Editing an antibody Fv against a Rhizobium MarR-type protein

A surface that mixes charged side chains, exposed backbone and a few nonpolar groups poses an awkward chemical problem: a binder must repay each polar group for the water it displaces while fitting closely around the rest. The site considered here, on an HTH marR-type domain-containing protein from Rhizobium, was such a surface, and the binder was an antibody Fv.

Target sequence: MDLQGSTAALADVNLRPVSMSVLCNVIEKPGATAAEICRVLDMQRSNIVSILADLEGQGLVLRETDETDQRIQRLYATKRGFDVTSNSFALLSAHEERLLVNLHPSERSELLRLLSLIWQR

Starting design: VH: QVQLVQSGAEVKKPGSSVKVSCKASGGIFSDFDLSWVRQAPGQGLEWMGGITVIDGTTNYAQKFQGRVTITADESTSTAYMELSSLRSEDTAVYYCARLNKITIAADPVDILIIRIWGQGTTVTVSS VL: QSALTQPASVSASPGQSITISCTGTSSDVGKKIYFSWYQQHPGKAPKLLIFDESARLSGVSHRFSGSKSGNTASLTISGLQAEDEADYYCSSYLGDVRTVFGTGTKVTVL

Predicted starting complex, target first:
């Protein structure tokens, strides 16, 4: 479902859920390698290559060559990358309240707990 | 972990030369890009020049062109900076530093940043 | 020679936020400008804090953040602490191993 408020606030940013998960992991652990992210996300190495190319092409991630081994690339989020995740979380929280108006308080609490688990990596 | 260890403090007379060494450990020295940066007492950081070790290419700040020579010896993993015709205003702490490469997909040219610094070498020029 | 201009000093009390500006001259005008920020405590070598606006390196406090607009970069230190008292330098890479440094800013924690 396209949440109209989230789309408007993030104009020109188009991230698949898996790409957002990768970006969040780069933010959480600055300097992570692709291999490390694959292990955390239980993802094949071949799949992350296209995801990282997309994030870099959108200016959300950059690379620094490792100081001891030039074959190793360490990943960092740019300001735009950080802002995309922060704005998405803030807007989802606001949309969550509007979408949850018909749920009982206990149902809201359980849903928020589950969503928090999904977003905490 | 890459470390840069520089030679000890030196006291020199005006008109002489000084050669400061910078020994690298960790990493593959031939892959290094190194810079030399100095800092006079109470003053800011001043880039002097740098070297791409793999091919020996050097670049010097215009202010030091003709007085500074930067070299690297791969067999000992050691870089050197020699400054000639010393004057009292050359009294400073001299740092060697290693540059790391940053890649930004939207930029066709790689960016180098100074990531790792040596401990510095104090050179005092006095009569 | 290119120059990056910074204020000579900035001071504030613990817990406050400060911002250090770094402005390039016309000789620094290129296709794209990326700024770095270094911290230097007395008697020690500089330490890299920030590349560009927000690429904080592992082990650098979240209280340090960078931003830029045009030829001006800014370093913000929030929640100022005694150990933040140091000299701060911006820099820019000019290609061919060349680096230019800002004039430096002394931060004093009151």
């Amino acid at each position: 479902m396209d949440l109209q408020g989230s789309t408007a606030a993030l104009a020109d940013v188009n991230l698949r859920p898996v790409s957002m998960s990768v970006l969040c992991n780069v933010i959480e652990k600055p300097g992570a390698t692709a291999a490390e992210i694959c292990r955390v996300l239980d993802m094949q190495r071949s799949n992350i290559v296209s995801i990282l190319a997309d994030l870099e092409g959108q200016g959300l991630v950059l690379r620094e060559t490792d100081e001891t081994d030039q074959r190793i690339q360490r990943l960092y989020a740019t300001k735009r990358g950080f802002d995309v995740t922060s704005n998405s979380f803030a807007l989802l929280s606001a949309h969550e309240e509007r979408l949850l108006v018909n749920l009982h308080p206990s149902e809201r609490s359980e849903l928020l707990r589950l969503l928090s688990l999904i977003w905490q990596r | 972990q890459v470390q840069l260890v520089q030679s000890g403090a030196e006291v020199k007379k005006p008109g002489s030369s000084v050669k400061v060494s910078c020994k690298a450990s960790g990493g593959i020295f031939s892959d290094f890009d190194l810079s030399w940066v100095r800092q006079a007492p109470g003053q800011g950081l001043e880039w002097m020049g740098g070297i791409t070790v793999i091919d020996g290419t050097t670049n010097y700040a215009q202010k030091f062109q003709g007085r500074v020579t930067i070299t690297a010896d791969e067999s000992t993993s050691t870089a050197y900076m020699e400054l000639s015709s010393l004057r009292s205003e050359d009294t400073a702490v001299y740092y060697c530093a290693r540059l790391n490469k940053i890649t930004i997909a939207a930029d066709p040219v790689d960016i180098l940043i100074i990531r790792i610094w040596g401990q510095g070498t104090t050179v005092t020029v006095s009569s | 020679q290119s120059a990056l201009t910074q204020p000579a000093s900035v001071s504030a009390s613990p817990g406050q936020s400060i911002t250090i500006s770094c402005t390039g001259t016309s000789s620094d005008v290129g296709k794209k400008i990326y700024f770095s920020w270094y911290q230097q405590h007395p008697g020690k070598a500089p330490k890299l804090l920030i590349f560009d606006e927000s690429a904080r390196l592992s082990g650098v406090s979240h209280r340090f953040s960078g931003s830029k607009s045009g030829n001006t970069a800014s370093l913000t230190i929030s929640g100022l602490q005694a150990e933040d008292e140091a000299d701060y330098y911006c820099s820019s890479y000019l290609g061919d191993v060349r680096t230019v440094f800002g004039t430096g800013t002394k931060v004093t924690v009151l």

All structures and binding effects described here came from computation, not measurement. The prefixes H: and L: mark the binder's heavy and light chains, and unprefixed residues belong to the target. Numbering runs sequentially along each chain. Each trial was built on, and compared with, the best design so far, called the incumbent.

At the start, the third heavy-chain binding loop, CDR-H3, paired its backbone with a target strand, H:Lys101 with Thr65 and H:Thr103 with Arg63. H:Arg115 formed a salt bridge with Glu64, and the light chain rested against Leu62, Tyr76 and Lys79.

Trial 1 combined H:I116Q and L:F51W, and the thing to know about this pair is that it greatly weakened the predicted interaction. H:Ile116 in CDR-H3 had lain against Glu67, and the glutamine hydrogen-bonded to it instead. At framework position L:51, tryptophan met Leu62 as phenylalanine had. Hydrogen bonds from H:Asp31 to Gln70 and from H:Arg98 to Glu67 disappeared, possibly outweighing the new one, but neither edit could be blamed alone.

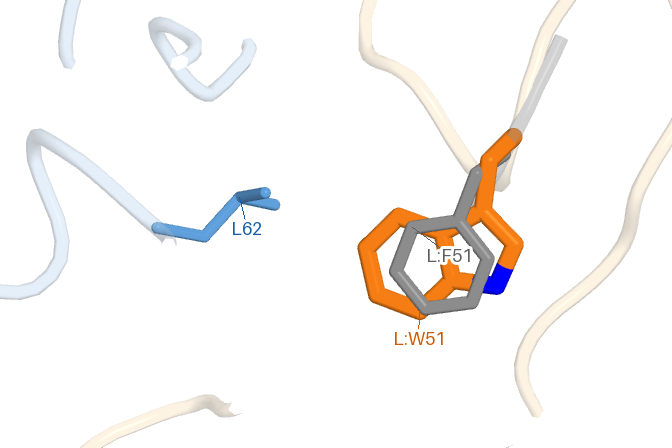
L:F51W is shown beside Leu62, with the old side chain gray, the new one orange and the target blue. Only one of the repeated predictions is pictured each time, with dashes for its possible hydrogen bonds; the text counts only contacts that most of the models share.

Once H:D31S and H:I102H were made in trial 2, binding was expected to fall far below the incumbent's. H:Asp31 in CDR-H1 had touched Gln70 and bonded to it through its own backbone, while H:Ile102 in CDR-H3 had leaned on Glu64. The variant could not be placed reliably on the target, so its contacts were unknown.

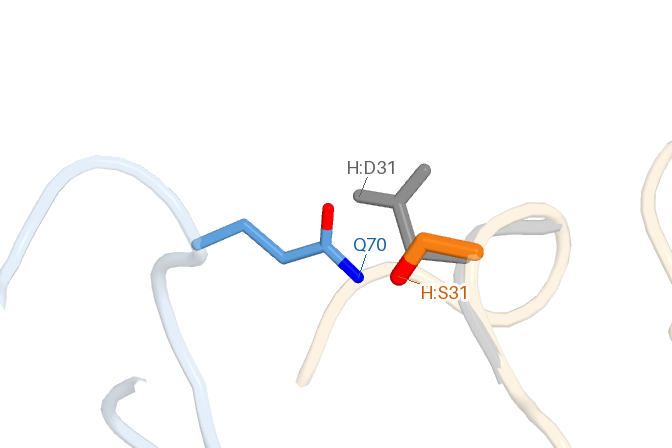
H:D31S is shown near Gln70, with the variant laid onto the earlier design's pose.

Trial 3 tried H:I104L in CDR-H3, which in terms of predicted binding was a step backward. Isoleucine had only grazed Leu62, whereas leucine, which branches one carbon farther out, settled against it. The contacts did not explain the loss, a reminder that closer contact need not mean a better design.

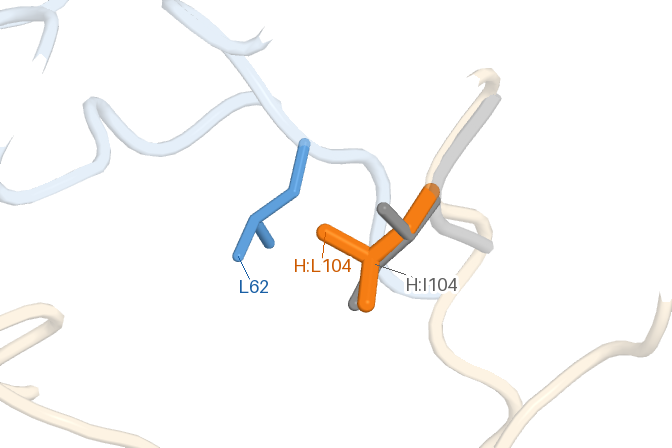
H:I104L is shown beside Leu62.

For trial 4, H:I102T, the forecast was much weaker binding. Threonine kept isoleucine's branching near the backbone but was smaller and carried a hydroxyl, and no dependable bound arrangement emerged. The nonpolar bulk against Glu64 may have supported the backbone pairing on either side of this position.

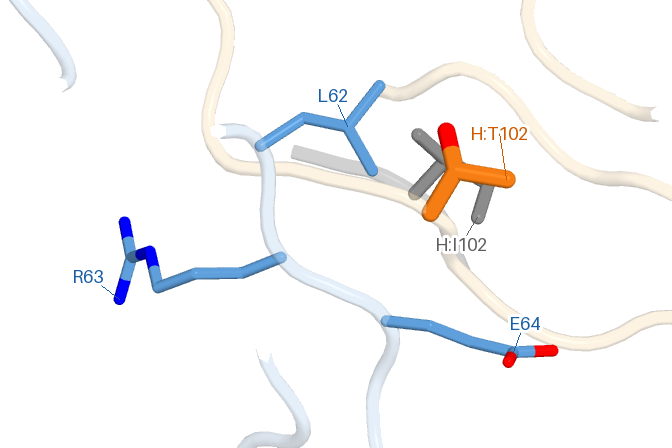
H:I102T is overlaid on the earlier pose with Leu62, Arg63 and Glu64.

Trial 5 made H:I102Q, and the main point is that it sharply weakened the modelled interaction. Glutamine could in principle have hydrogen-bonded to Glu64, but the complex was again too uncertain to read. With both a short and a long polar replacement faring badly, isoleucine's hydrophobic shape seemed to be what mattered.

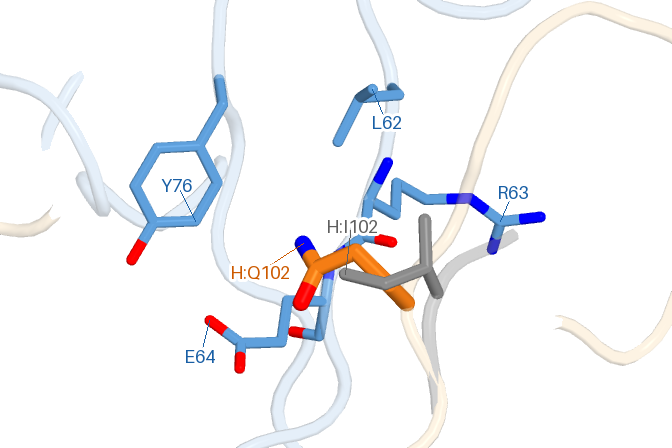
H:I102Q is overlaid on the earlier pose with Leu62, Arg63, Glu64 and Tyr76.

With L:S58P in CDR-L2, trial 6, binding was expected to increase, and the variant became the incumbent. Serine had brushed Tyr76, and proline lightly touched both Tyr76 and Pro30. Nearby, L:Ser54 gained contact with Phe82 and L:Ala55 with Tyr76, although H:Asp31 lost its backbone bond to Gln70. Proline restricts the backbone, so it may have helped by positioning its neighbours.

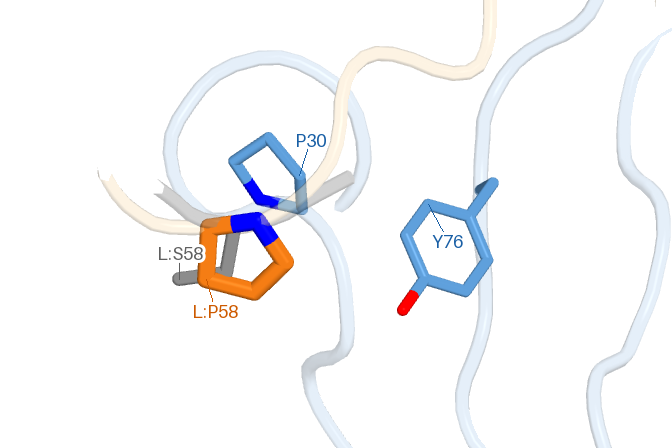
L:S58P is shown with Pro30 and Tyr76.

Trial 7 paired H:V109E with L:S54I, an improvement in predicted binding, and both were carried forward. Position H:109 in CDR-H3 had no lasting target contact before or after. In CDR-L2, L:Ser54 had touched Phe82 and hydrogen-bonded to the Lys79 backbone, whereas isoleucine lay against Thr78 and Lys79, whose side chains offer nonpolar carbon as well as polar groups. H:Ile102 and L:Asp52 also reached Leu62, and L:Phe51 reached Tyr76. Broader packing was a plausible cause, though neither edit was tested alone.

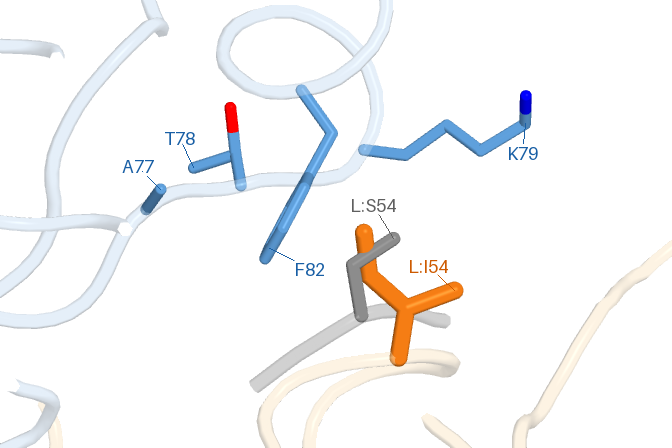
L:S54I is shown with Ala77, Thr78, Lys79 and Phe82.

The prediction for trial 8, H:I54K in CDR-H2, was a large loss of binding. Neither side chain held on to the target, yet H:Val2 lost its contact with Thr68 and H:Asn100 its hydrogen bond to Glu67, both present in the incumbent. The effect appeared indirect, and the contacts did not reveal its route.

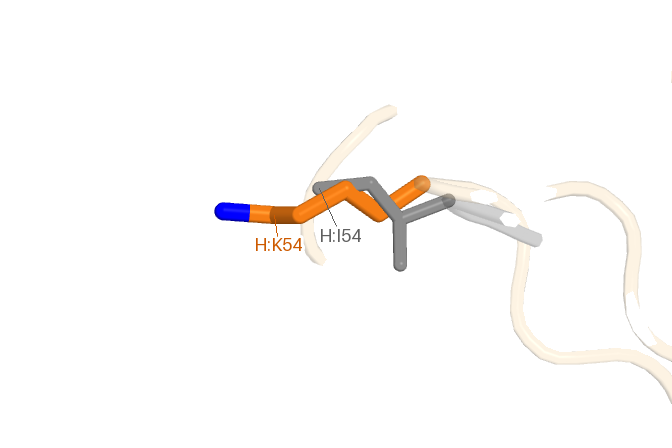
H:I54K is shown with no target residue close enough to draw.

Trial 9 joined H:I104F to L:L57F, and what stood out was a much weaker computed interaction. The new rings kept the old partners, Leu62 for H:104 and Tyr76 for L:57 in CDR-L2. L:Pro58 settled against Pro30, but L:Glu53 left Lys79, L:Ala55 left Tyr76, and the bond from H:Asn100 to Glu67 broke. One or both rings may have been too bulky for the existing fit.

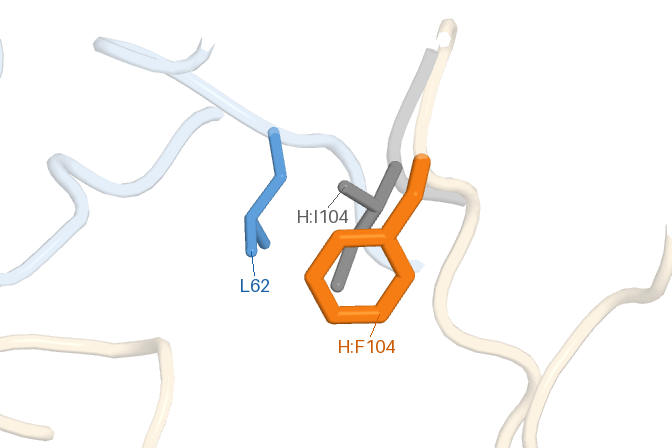
H:I104F is shown beside Leu62.

Once trial 10 introduced L:F51Y and L:D52T, binding was expected to drop steeply. L:Phe51 had spanned Leu62 and Tyr76, but tyrosine found no stable contact. L:Asp52 in CDR-L2 had met Leu62, while threonine merely skimmed Lys79. New hydrogen bonds formed to Tyr76 and the Lys79 backbone, L:Ile54 shifted from Thr78 to Leu62, and H:Asn100 lost Glu67. The added polar bonds apparently could not replace the original packing.

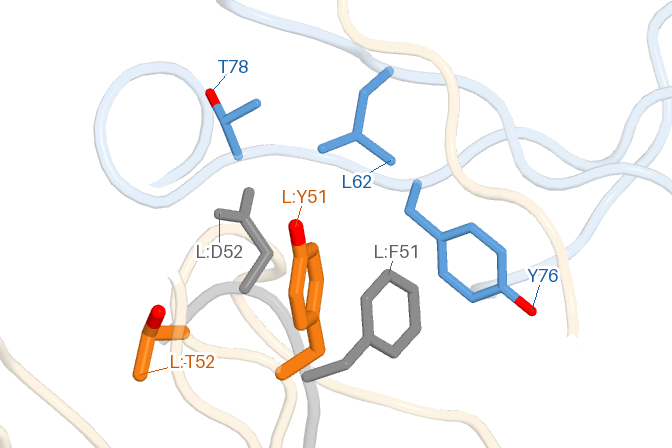
L:F51Y and L:D52T are shown with Leu62, Tyr76 and Thr78.

Trial 11 tested H:I116N, in predicted binding a long step back from the incumbent. Like glutamine earlier, asparagine exchanged packing against Glu67 for a hydrogen bond. H:Asn100 switched from Glu67 to the Thr65 backbone, and H:Val2 left Thr68. This single edit suggested that the position was better filled by a nonpolar side chain, perhaps because bonding to a carboxylate gains little when water already does that job.

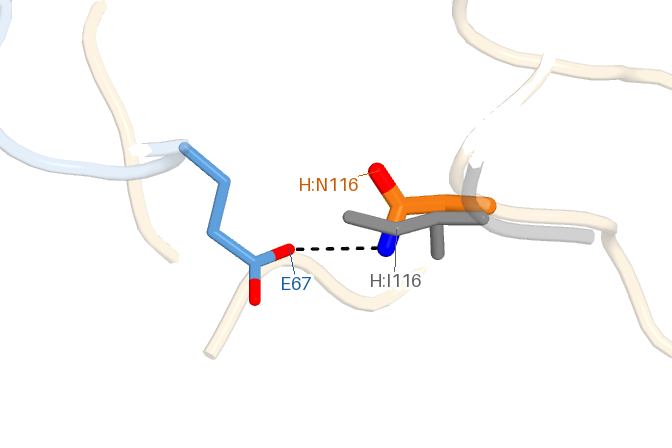
H:I116N is shown beside Glu67.

For H:G27L with H:N100Y in trial 12, the expectation was far weaker binding. H:Gly27 in CDR-H1 had sat at the fringe of Glu67 and Thr68, and H:Asn100 in CDR-H3 had hydrogen-bonded to both Glu64 and Glu67. No trustworthy placement was found for the variant. Replacing a compact amide between those acids with a large ring was a likely problem, but the leucine could also have contributed.

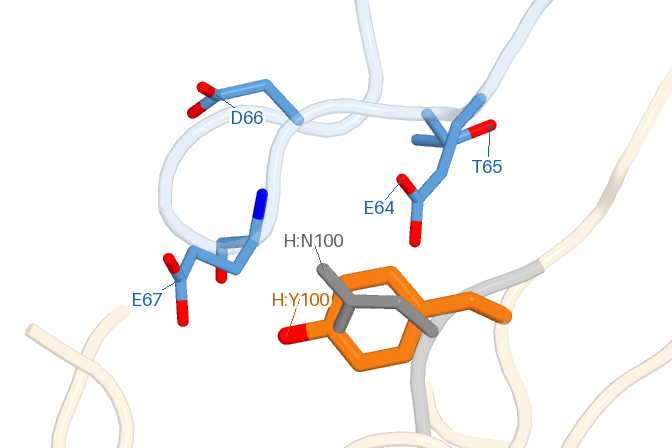
H:N100Y is shown with Glu64, Thr65, Asp66 and Glu67.

Trial 13 combined H:G27F and L:E53D, and the thing to note is that the predicted interaction weakened greatly. Phenylalanine engaged Glu67 and Thr68 as faintly as glycine had. In CDR-L2, aspartate lost glutamate's contact with Lys79, perhaps through shorter reach. H:Phe32 gained Thr65 and H:Arg115 gained a salt bridge to Glu67, but H:Asn100 again traded Glu67 for the Thr65 backbone, and H:Ile102 left Leu62. The edits' effects could not be separated.

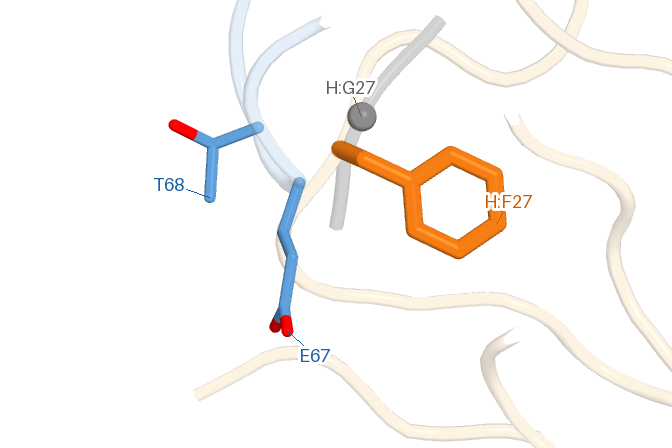
H:G27F is shown with Glu67 and Thr68.

With L:F51W and L:E53M in trial 14, binding was expected to decrease greatly. Tryptophan kept Leu62 and Tyr76 and added Glu64, while methionine exchanged packing against Lys79 for a bond between their backbones. Further contacts formed with Tyr76 and Ala77. However, L:Asp52 lost Leu62, H:Val2 lost Thr68 and H:Asn100 lost Glu67, suggesting that gains on one side of the interface came at the other's expense.

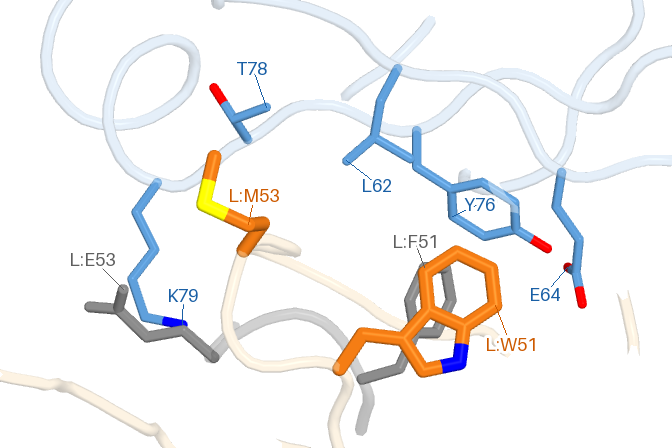
L:F51W and L:E53M are shown with Leu62, Glu64, Tyr76, Thr78 and Lys79.

Trial 15 isolated L:F51W, which in terms of modelled binding was a setback. The larger ring lost Tyr76 and scarcely reached Leu62. Hydrogen bonds appeared elsewhere to Tyr76 and Lys79, but L:Asp52, H:Val2 and H:Asn100 suffered the same losses as in trial 14. Phenylalanine seemed to fit this spot without displacing its neighbours.

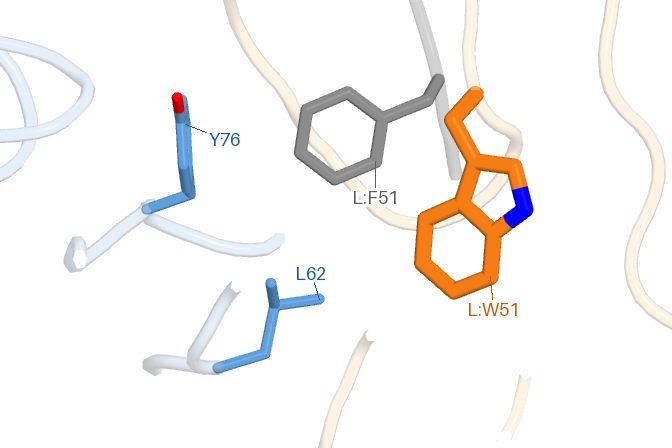
L:F51W is shown with Leu62 and Tyr76.

For trial 16, H:P108N in CDR-H3, the forecast was stronger binding, and the edit was kept. Neither residue made sustained contact with the target, but nearby H:Ala106 gained a backbone-to-backbone hydrogen bond with Glu56. Removing proline's constraint may have let the loop settle into that bond.

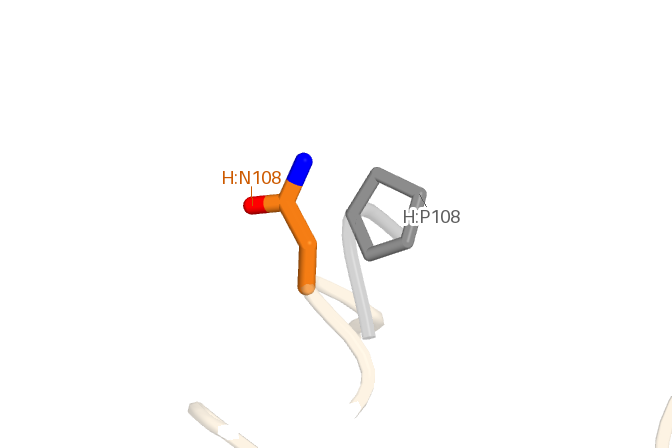
H:P108N is shown without target residues, none being near enough to draw.

The best design overall carried H:P108N, H:V109E, L:S54I and L:S58P. It was predicted to bind far better than the starting design, with a confidently modelled interface.

Final design: VH: QVQLVQSGAEVKKPGSSVKVSCKASGGIFSDFDLSWVRQAPGQGLEWMGGITVIDGTTNYAQKFQGRVTITADESTSTAYMELSSLRSEDTAVYYCARLNKITIAADNEDILIIRIWGQGTTVTVSS VL: QSALTQPASVSASPGQSITISCTGTSSDVGKKIYFSWYQQHPGKAPKLLIFDEIARLPGVSHRFSGSKSGNTASLTISGLQAEDEADYYCSSYLGDVRTVFGTGTKVTVL

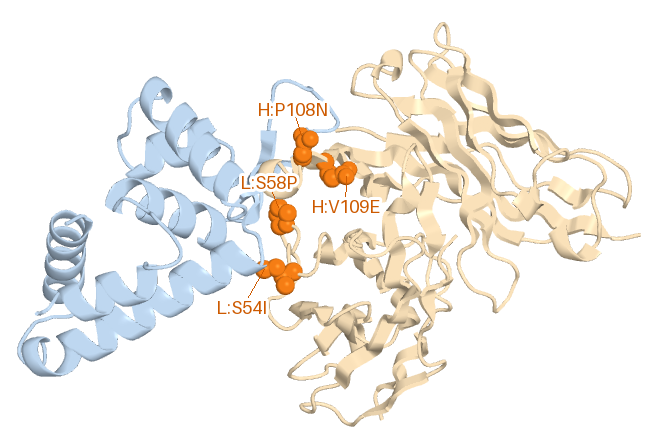
The whole final complex is shown with the target pale blue, the binder pale orange and the side chains that differ from the start as orange spheres.

For this target, the predictions favored a CDR-H3 whose backbone paired with Thr65, Arg63 and Glu56 through H:Lys101, H:Thr103 and H:Ala106. Around the acids Glu64 and Glu67, the favored designs kept a compact hydrogen-bond donor at H:100, a positive charge at H:115, and nonpolar isoleucines at H:102 and H:116. Leu62 and Tyr76 were best served by H:Ile104 and L:Phe51, supported by a CDR-L2 with proline at L:58. Isoleucine at L:54, which arrived together with H:Glu109, covered Thr78 and Lys79, and asparagine was preferred to proline at H:108.

The predictions argued against polar replacements at H:102 or H:116, leucine at H:104, a larger ring at L:51 and lysine at H:54. They favored loop edits at the edge of the interface that preserved its central packing, and they often penalized variants that gained new hydrogen bonds while giving up established contacts.